Mutating a nanobody against a helix-turn-helix regulator

The target is a helix-turn-helix transcriptional regulator from Cystobacterineae, possibly a single domain of it.

Target sequence: MSGLRRRILVGPTSRNIAESWKAPRAAVLRPIQESFFEQRALELTYRANDVRTVRVVEPHYLLLSWPAWFLLVWDHLRGAVRMLRVDRIESARLTGSTFRVRSSESMLATLGDVFAAL

Starting nanobody, numbered sequentially along the chain: QVQLVESGGGSVQAGGSLRLSCAASGSVSDLLRLGWFRQAPGKEREGVAALNNVAGKAYYADSVKGRFTVSLDNAKNTVYLQMNSLKPEDTALYYCAADHELNLDILSPKGVDYWGQGTQVTVSA

The two are predicted to dock like this:
């Protein structure tokens, strides 16, 4: 539990996003939470505008920037660290693969200027 | 889909100022990075200035810090680049860029979903 607090980062209000953001559905949130807590890779469908992709990700950090929730992930599809809006996740399921949490320094880069641990 | 249209380019003498505008034809609320890149003849496209639209924080290439300012007008869906104290080395085709997923190297052209067609900035000695 104490290590979990270091994986939840808080930033400034995301007023630019507020009108388009929608609360994530519980059916999507449960596998995300399990992936995050159990450190198991997550297969998800991500929708931005009319573009839909399926990807396997490792959720390392949760970024809270009211009203928005973001996952800071290692994205296997893109081979890169990405910041995904949780409300853009259409579906999600756990996989059998596990991962180790990467350091916030290595994953946040310039985001560390505006996000901090609880 | 989002279309980006730049304007405000032109010719100016060194020490002068220009303001570039980038109008988006779609909603900018889903765009996590908004910014400006430039390409001089014979060179690779390089990041100039970008906003993290989550935090509203701006990031700049070292070569333009203190001289350029990037900003966003949400009501107009328009990104601006205020360029002051222009130098001949700033001569380039300037592109507006945006994407739906924030690249952690915020000045990298990788992962850009939308590019404008560019607007020319020419700075004479």
């Amino acid at each position: 539990m104490s290590g979990l607090r270091r994986r939840i980062l808080v930033g400034p209000t995301s007023r630019n996003i507020a009108e388009s953001w929608k609360a994530p559905r519980a059916a999507v949130l449960r596998p995300i939470q399990e992936s995050f807590f159990e450190q198991r890779a997550l297969e998800l469908t991500y929708r931005a505008n009319d573009v839909r992709t399926v990807r396997v990700v490792e959720p390392h950090y949760l970024l809270l920037s009211w009203p928005a929730w973001f996952l800071l992930v290692w994205d296997h599809l893109r081979g890169a660290v990405r910041m995904l809006r949780v409300d853009r996740i259409e579906s999600a399921r756990l996989t059998g693969s596990t991962f180790r949490v990467r350091s916030s320094e290595s994953m946040l880069a310039t985001l560390g200027d505006v996000f901090a641990a609880l | 889909q989002v279309q980006l249209v730049e304007s405000g380019g032109g010719s100016v003498q060194a020490g002068g100022s220009l303001r570039l505008s980038c109008a988006a034809s779609g909603s900018v609320s889903d765009l996590l990075r908004l910014g400006w890149f430039r390409q001089a003849p014979g060179k690779e496209r390089e990041g100039v200035a970008a906003l993290n639209n989550v935090a509203g924080k701006a990031y700049y290439a070292d070569s333009v810090k203190g001289r350029f300012t990037v900003s966003l007008d949400n009501a107009k869906n328009t990104v601006y680049l205020q360029m002051n104290s222009l130098k001949p080395e700033d001569t380039a085709l300037y592109y507006c860029a945006a994407d739906h997923e924030l690249n952690l190297d915020i000045l990298s052209p990788k992962g850009v979903d939308y590019w404008g067609q560019g607007t020319q900035v020419t700075v004479s000695a």

All structures and binding effects described here come from computation, not from experiment.

Round 1. What does D30P/Y59F do to the starting nanobody?

Prediction: Binding is weaker, so the starting design remains the reference. In that design, Asp30 in CDR1 hydrogen-bonds to target Ser20 and forms salt bridges with Arg85 and Arg88, while Tyr59 in CDR2 hydrogen-bonds to the backbone of target Thr110. Proline removes the charge and phenylalanine the hydroxyl, but the mutant cannot be placed reliably and either could be responsible.

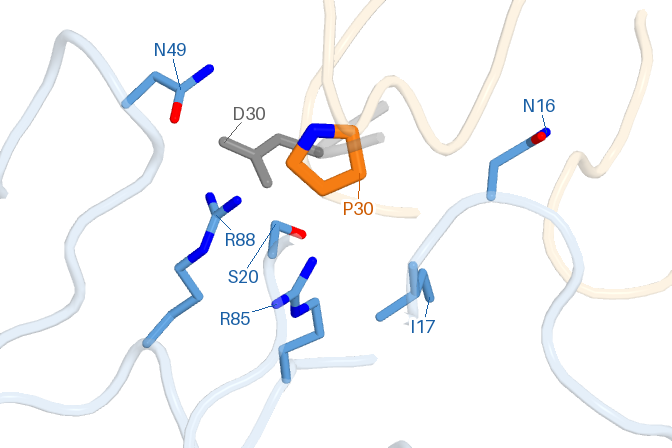
D30P near target Ser20, Arg85 and Arg88, with the old side chain gray, the new one orange and target residues blue. Here and below, any dashes link polar atoms that lie close in one sampled model; the text goes by what most predictions agree on, which may be fewer bonds.

Round 2. How does S29G/V54L fare?

Prediction: Affinity decreases, and the reference stands. Ser29 in CDR1 hydrogen-bonds to target Ser20 and, through its backbone, to Arg85. Val54 in CDR2 rests against target Phe70 and Met83. Glycine may loosen one loop or leucine crowd the other, but the modelled complex is too uncertain to tell.

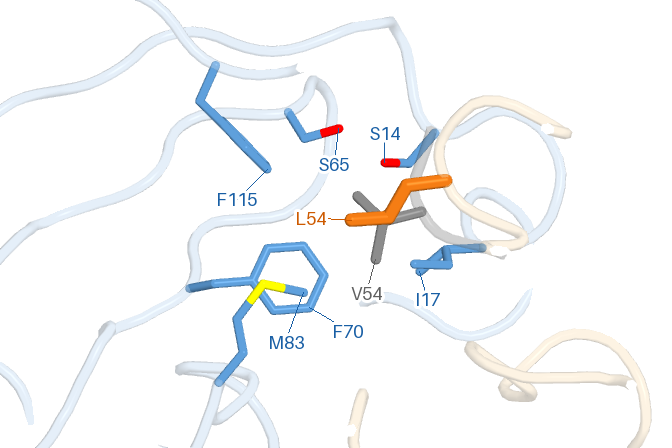
V54L with target Ser14, Phe70, Met83 and Phe115.

Round 3. What happens with S29A?

Prediction: Binding is about the same, and the mutation is not kept. Ala29 gives up serine's hydrogen bonds and only grazes target Asn16 and Ile17. Framework Asn74 also loses its bond to target Asn16. These polar contacts appear to contribute little.

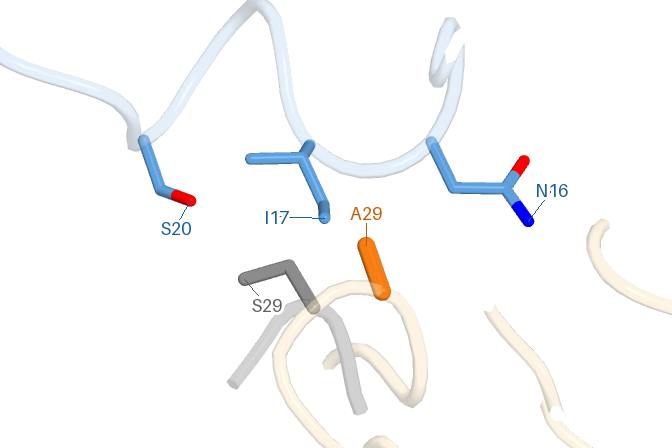
S29A with target Asn16, Ile17 and Ser20.

Round 4. What is the effect of L104Y in CDR3?

Prediction: The nanobody binds more weakly, so leucine stays. Leu104 sits in a hydrophobic patch formed by target Leu72, Val81, Met107 and Leu111. A larger, stiffer ring with a polar tip may fit poorly there, although no dependable binding mode emerges to confirm this.

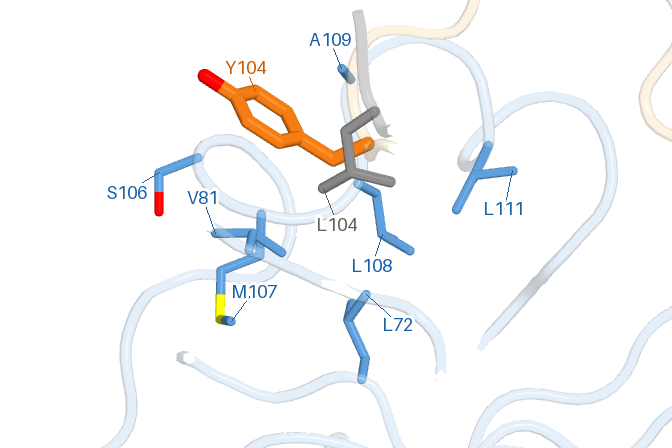
L104Y among target Leu72, Val81, Met107 and Leu111.

Round 5. What follows from N52E/K57E in CDR2?

Prediction: Affinity falls, and both mutations are dropped. The nanobody's Asn52 only brushes target Leu111, but Lys57 forms a salt bridge with target Asp113. Reversing that charge and adding another acid nearby plausibly creates repulsion. The mutant's position is uncertain, and the two effects cannot be separated.

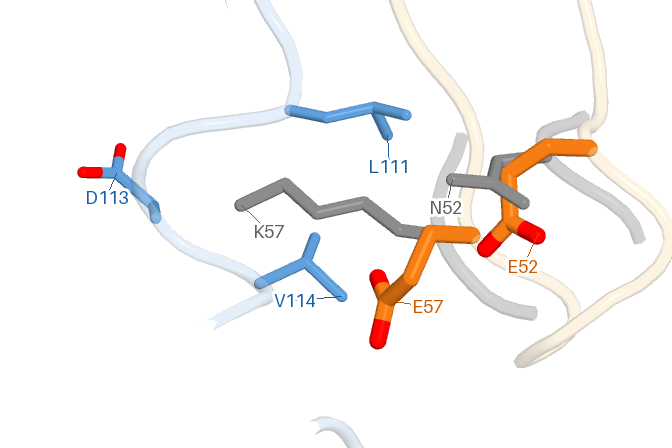
K57E and N52E near target Leu111, Asp113 and Val114.

Round 6. What does S29G do alone?

Prediction: Binding weakens, with no convincing placement on the target, and Ser29 is retained. Alanine lacked the same hydrogen bonds to target Ser20 and Arg85 at no cost, so extra flexibility in CDR1 is the likelier explanation. This mutation could account for round 2 by itself.

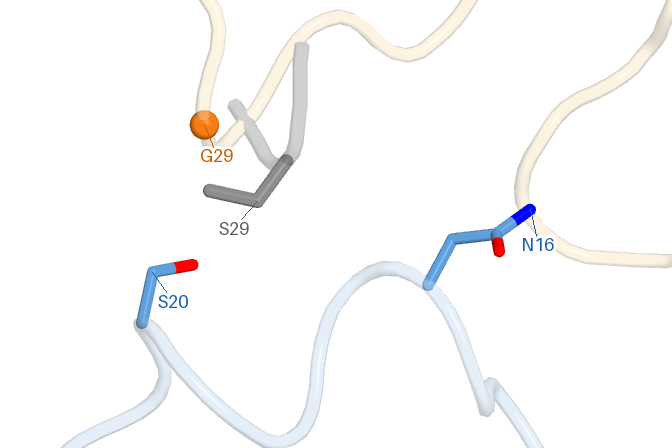
S29G with target Asn16 and Ser20.

Round 7. And S29Q?

Prediction: Affinity is essentially unchanged, as is the reference. The longer Gln29 trades serine's hydrogen bonds for one to target Glu19, and the nanobody's Asn74 again loses its bond to target Asn16. Position 29 seems to accept varied side chains, provided it has one.

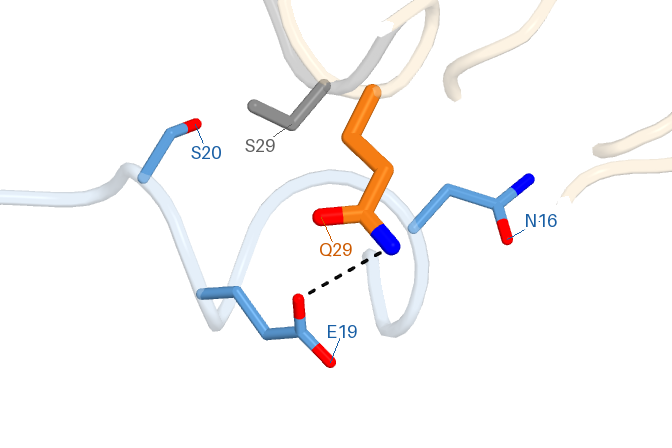
S29Q with target Asn16, Glu19 and Ser20.

Round 8. How does CDR1 respond to L32R?

Prediction: Affinity decreases, and the mutation is discarded. Leu32 lies against target Phe70 and Arg85. Arginine would bring positive charge to a partly hydrophobic site beside another arginine, a plausible penalty, though the resulting complex is poorly defined.

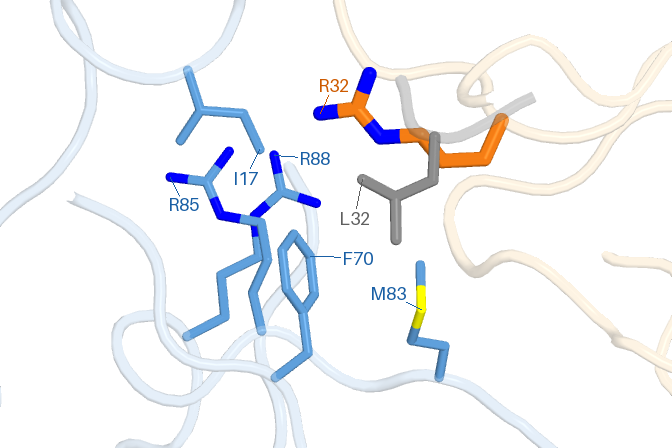
L32R with target Phe70, Met83, Arg85 and Arg88.

Round 9. What about L32W?

Prediction: Binding is weaker here too, and Leu32 stays. Tryptophan is uncharged but much bulkier, and again no trustworthy arrangement is found. Both replacements are larger than leucine, suggesting limited room beside target Phe70 and Arg85.

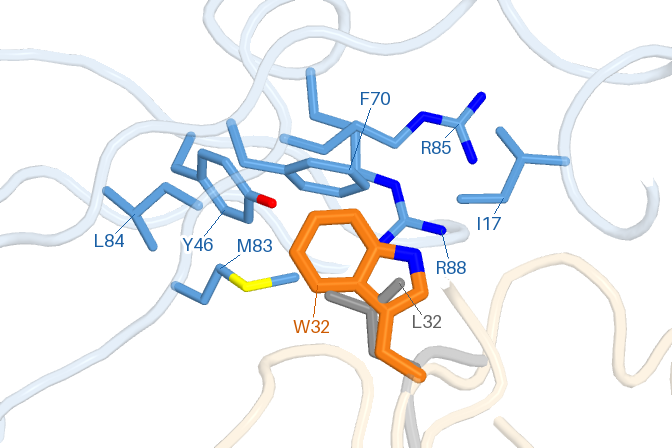
L32W with target Tyr46, Phe70, Met83 and Arg85.

Round 10. What comes of H100N in CDR3?

Prediction: Binding is stronger, and this design becomes the reference. His100 lay against target Ala48 and Asn49, hydrogen-bonding to the latter. Asn100 keeps the Ala48 contact and that bond, and its backbone now bonds to target Arg88. Elsewhere, the nanobody's Val2 meets target Asn49 and the Asp30 backbone bonds to Arg88, while Leu104 leaves target Met107. The smaller amide may let the loops settle more comfortably.

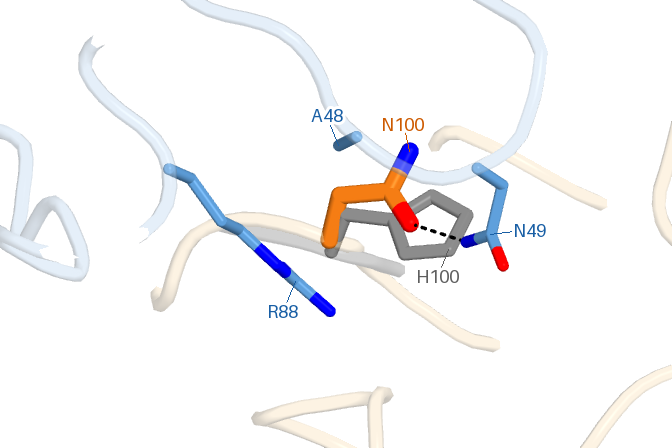
H100N with target Ala48, Asn49 and Arg88.

Round 11. How does N100D/D105G compare?

Prediction: Affinity drops, so the H100N design remains the reference. Asp100 makes the same contacts as asparagine. In CDR3, Asp105 had no lasting partner, and Gly105 merely skims target Thr110. The nanobody's Asp113 gains a salt bridge to target Arg82, but Gln1 and Leu104 lose contact with target Asp50 and Leu72, respectively. These shifts do not clearly explain the result or single out either mutation.

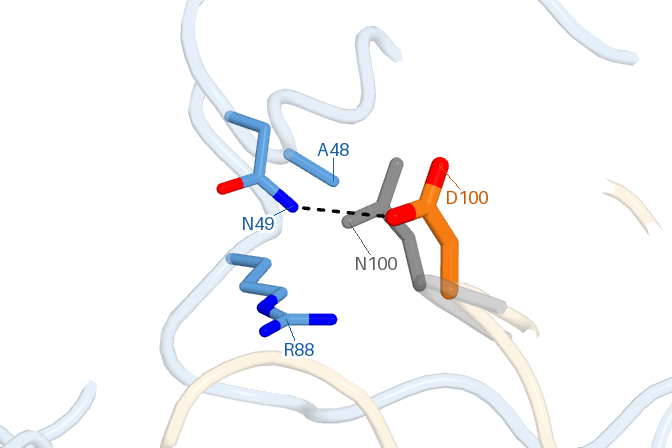
N100D with target Ala48, Asn49 and Arg88.

Round 12. What does N103D/K110R change in CDR3?

Prediction: Affinity increases greatly, and both mutations enter the reference. Asn103 hardly reached target Arg82, whereas Asp103 lies against it and forms a salt bridge. Lys110 had no stable contact, but Arg110 rests on target Arg78 and Ala80 and bonds through its backbone to Arg82, despite their like charges. The nanobody's Asn100 and Glu101 also engage target Tyr46, while Asp30 loses its salt bridge to target Arg88. A closer hold around Arg82 probably drives the gain, though neither mutation is tested alone.

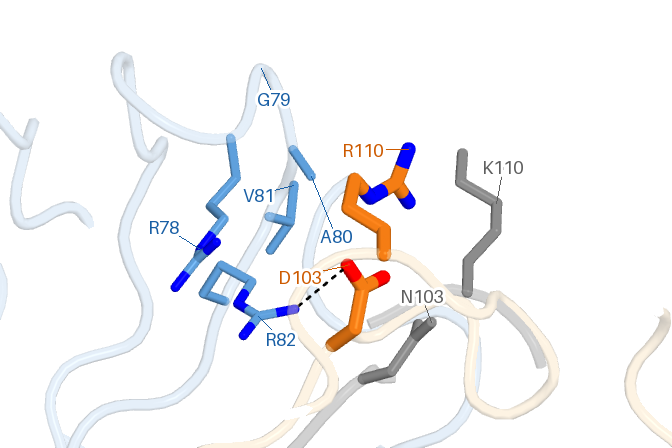
K110R and N103D with target Arg78, Ala80 and Arg82.

Round 13. What happens with E101D in CDR3?

Prediction: Binding strengthens, making this the new reference. Glu101 formed salt bridges with target Arg55, Arg78 and Arg82. The shorter Asp101 keeps those to Arg55 and Arg82, stays against Tyr46 and Leu84, and adds a backbone hydrogen bond to Arg82. Like glutamate, it sits near the negative target Asp75. The new bond may help, but several contacts vanish, including Arg110's with target Arg78, so the gain is not readily explained.

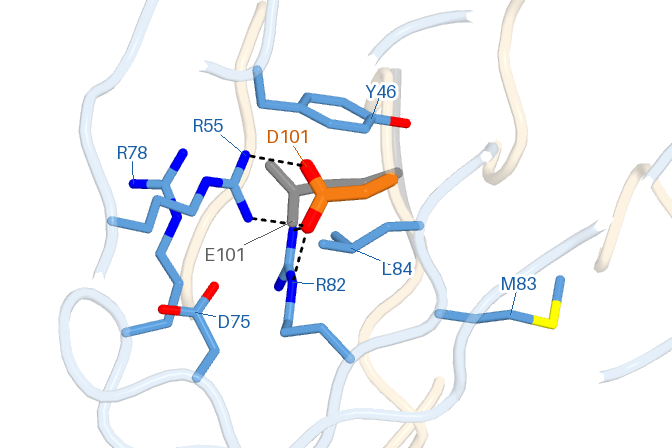
E101D with target Tyr46, Arg55, Asp75, Arg82 and Leu84.

Round 14. What is the result of D30E/V54L?

Prediction: Binding is much weaker, and neither mutation is kept. Glu30 preserves aspartate's hydrogen bonds and adds salt bridges to target Arg85 and Arg88. Leu54 still touches target Phe70 but exchanges Met83 for Ser14 and Phe115. Meanwhile, the Asn100 backbone loses its bond to target Tyr46. The longer side chains may shift the nanobody's seating, but the contacts reveal no clear culprit. Extra salt bridges do not guarantee a gain.

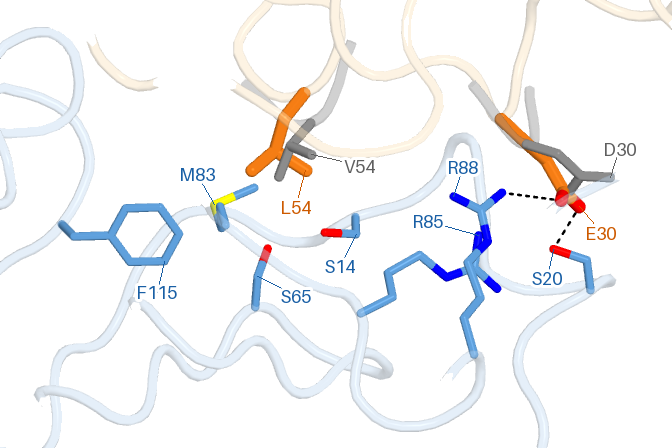
V54L and D30E with target Ser14, Ser20, Met83, Arg85, Arg88 and Phe115.

Round 15. Where does D101E/L102I lead?

Prediction: Affinity increases, and the pair is carried into the reference. Restored Glu101 keeps the salt bridges to target Arg55 and Arg82, replacing the backbone bond to Arg82 with packing, and Arg110 regains target Arg78. Ile102, like leucine, lies against target Met83 and pairs with it backbone to backbone. This design differs from that of round 12 only by L102I, which points to isoleucine as beneficial. Its branching near the backbone may favor the extended shape needed to pair with a target strand.

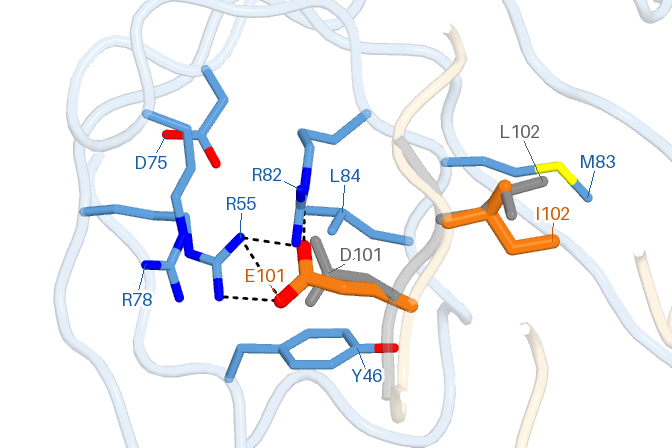
D101E and L102I with target Tyr46, Arg55, Arg82, Met83 and Leu84.

Round 16. What does N100H/R110K do in this setting?

Prediction: Affinity decreases sharply, so the reference holds. His100 touches target Ala48, Asn49 and Arg88 but lacks asparagine's hydrogen bonds to Tyr46 and Asn49. Lys110 only grazes target Arg78 and Arg82, losing the Ala80 contact and the backbone bond. Glu101 and Leu104 also pull away from target Tyr46 and Met83, respectively. CDR3 appears to loosen broadly, and both mutations may contribute.

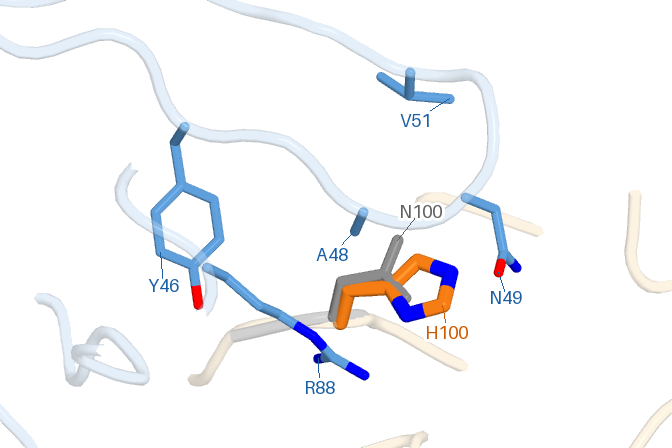
N100H with target Tyr46, Ala48, Asn49 and Arg88.

Round 17. How does Y59F behave alone?

Prediction: Binding stays much the same, and Tyr59 is retained. Phe59 still rests on target Thr110 but cannot hydrogen-bond to its backbone. The nanobody's Lys57 takes over that bond, perhaps compensating. This hints that D30P caused the loss in round 1, although the surrounding design has since changed.

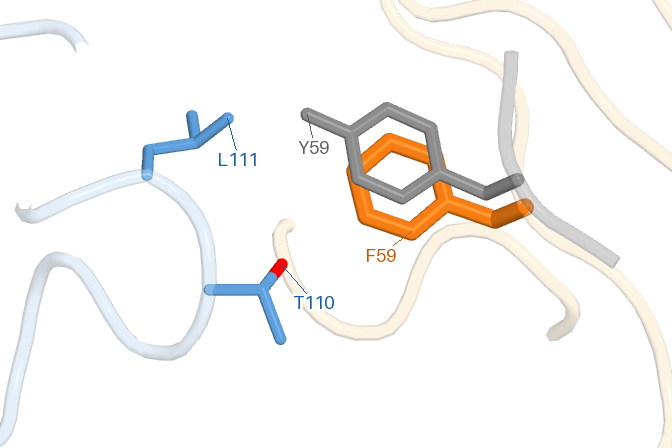
Y59F with target Thr110 and Leu111.

Round 18. What does N100D/R110K produce?

Prediction: Binding is far weaker, and both mutations are rejected. Asp100 keeps most of asparagine's contacts but loses the backbone bond to target Tyr46. Lys110 scarcely reaches target Arg82, and the nanobody's Asp103 and Leu104 stop packing against that residue. Both designs that restore Lys110 lose heavily, suggesting that Arg110 matters, though each also changes position 100.

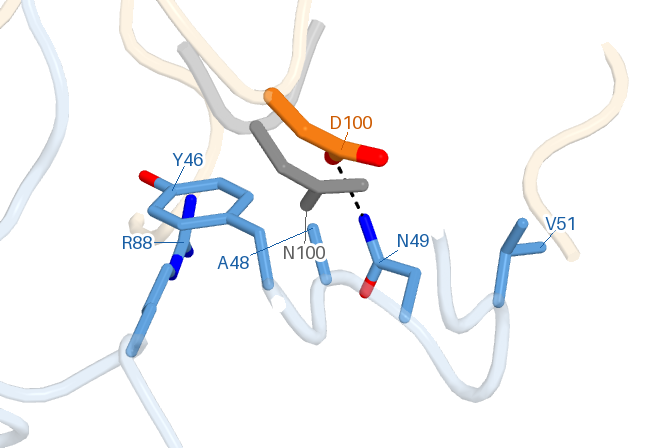
N100D with target Tyr46, Ala48, Asn49 and Arg88.

The best design overall comes from round 15. It carries H100N/L102I/N103D/K110R, all in CDR3, and has a confidently modelled interface and much stronger predicted binding than the starting nanobody.

Final sequence: QVQLVESGGGSVQAGGSLRLSCAASGSVSDLLRLGWFRQAPGKEREGVAALNNVAGKAYYADSVKGRFTVSLDNAKNTVYLQMNSLKPEDTALYYCAADNEIDLDILSPRGVDYWGQGTQVTVSA

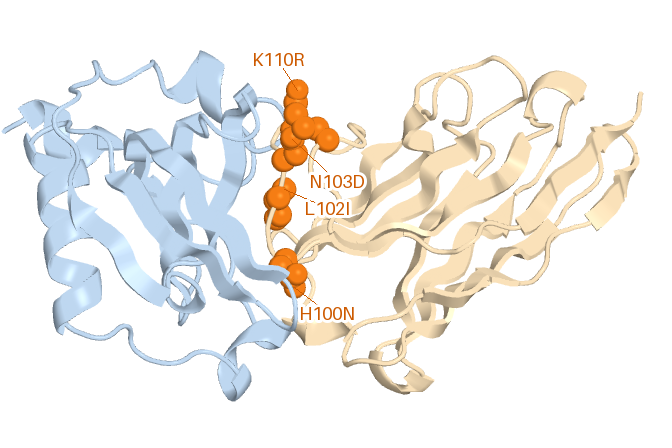
The whole final complex, with the target pale blue, the nanobody pale orange and side chains that differ from the start shown as orange spheres.

What does this target want from a binder?

The predictions favor a CDR3 fitted along the target strand from Ala80 to Leu84. They prefer a small neutral amide at nanobody position 100, beside target Ala48 and Asn49, and an acid at 101 facing target Arg55 and Arg82. Isoleucine suits 102, against target Met83, and leucine suits 104, in the hydrophobic patch around target Leu72, Val81 and Leu111. Asp103 and Arg110, introduced together around target Arg82, bring the largest predicted gain.

In the other loops, the predictions support keeping Asp30 near target Ser20 and Arg88, compact hydrophobic residues at 32 and 54, and Lys57 opposite target Asp113. Position 29 tolerates alanine or glutamine, and 59 can do without its hydroxyl.

Avoid glycine at 29, arginine or tryptophan at 32, and tyrosine at 104, each of which weakens predicted binding alone. Proline at 30, longer side chains at 30 and 54, acids at 52 and 57, aspartate at 100, glycine at 105 and a return to lysine at 110 also look unfavorable, though only from paired mutations.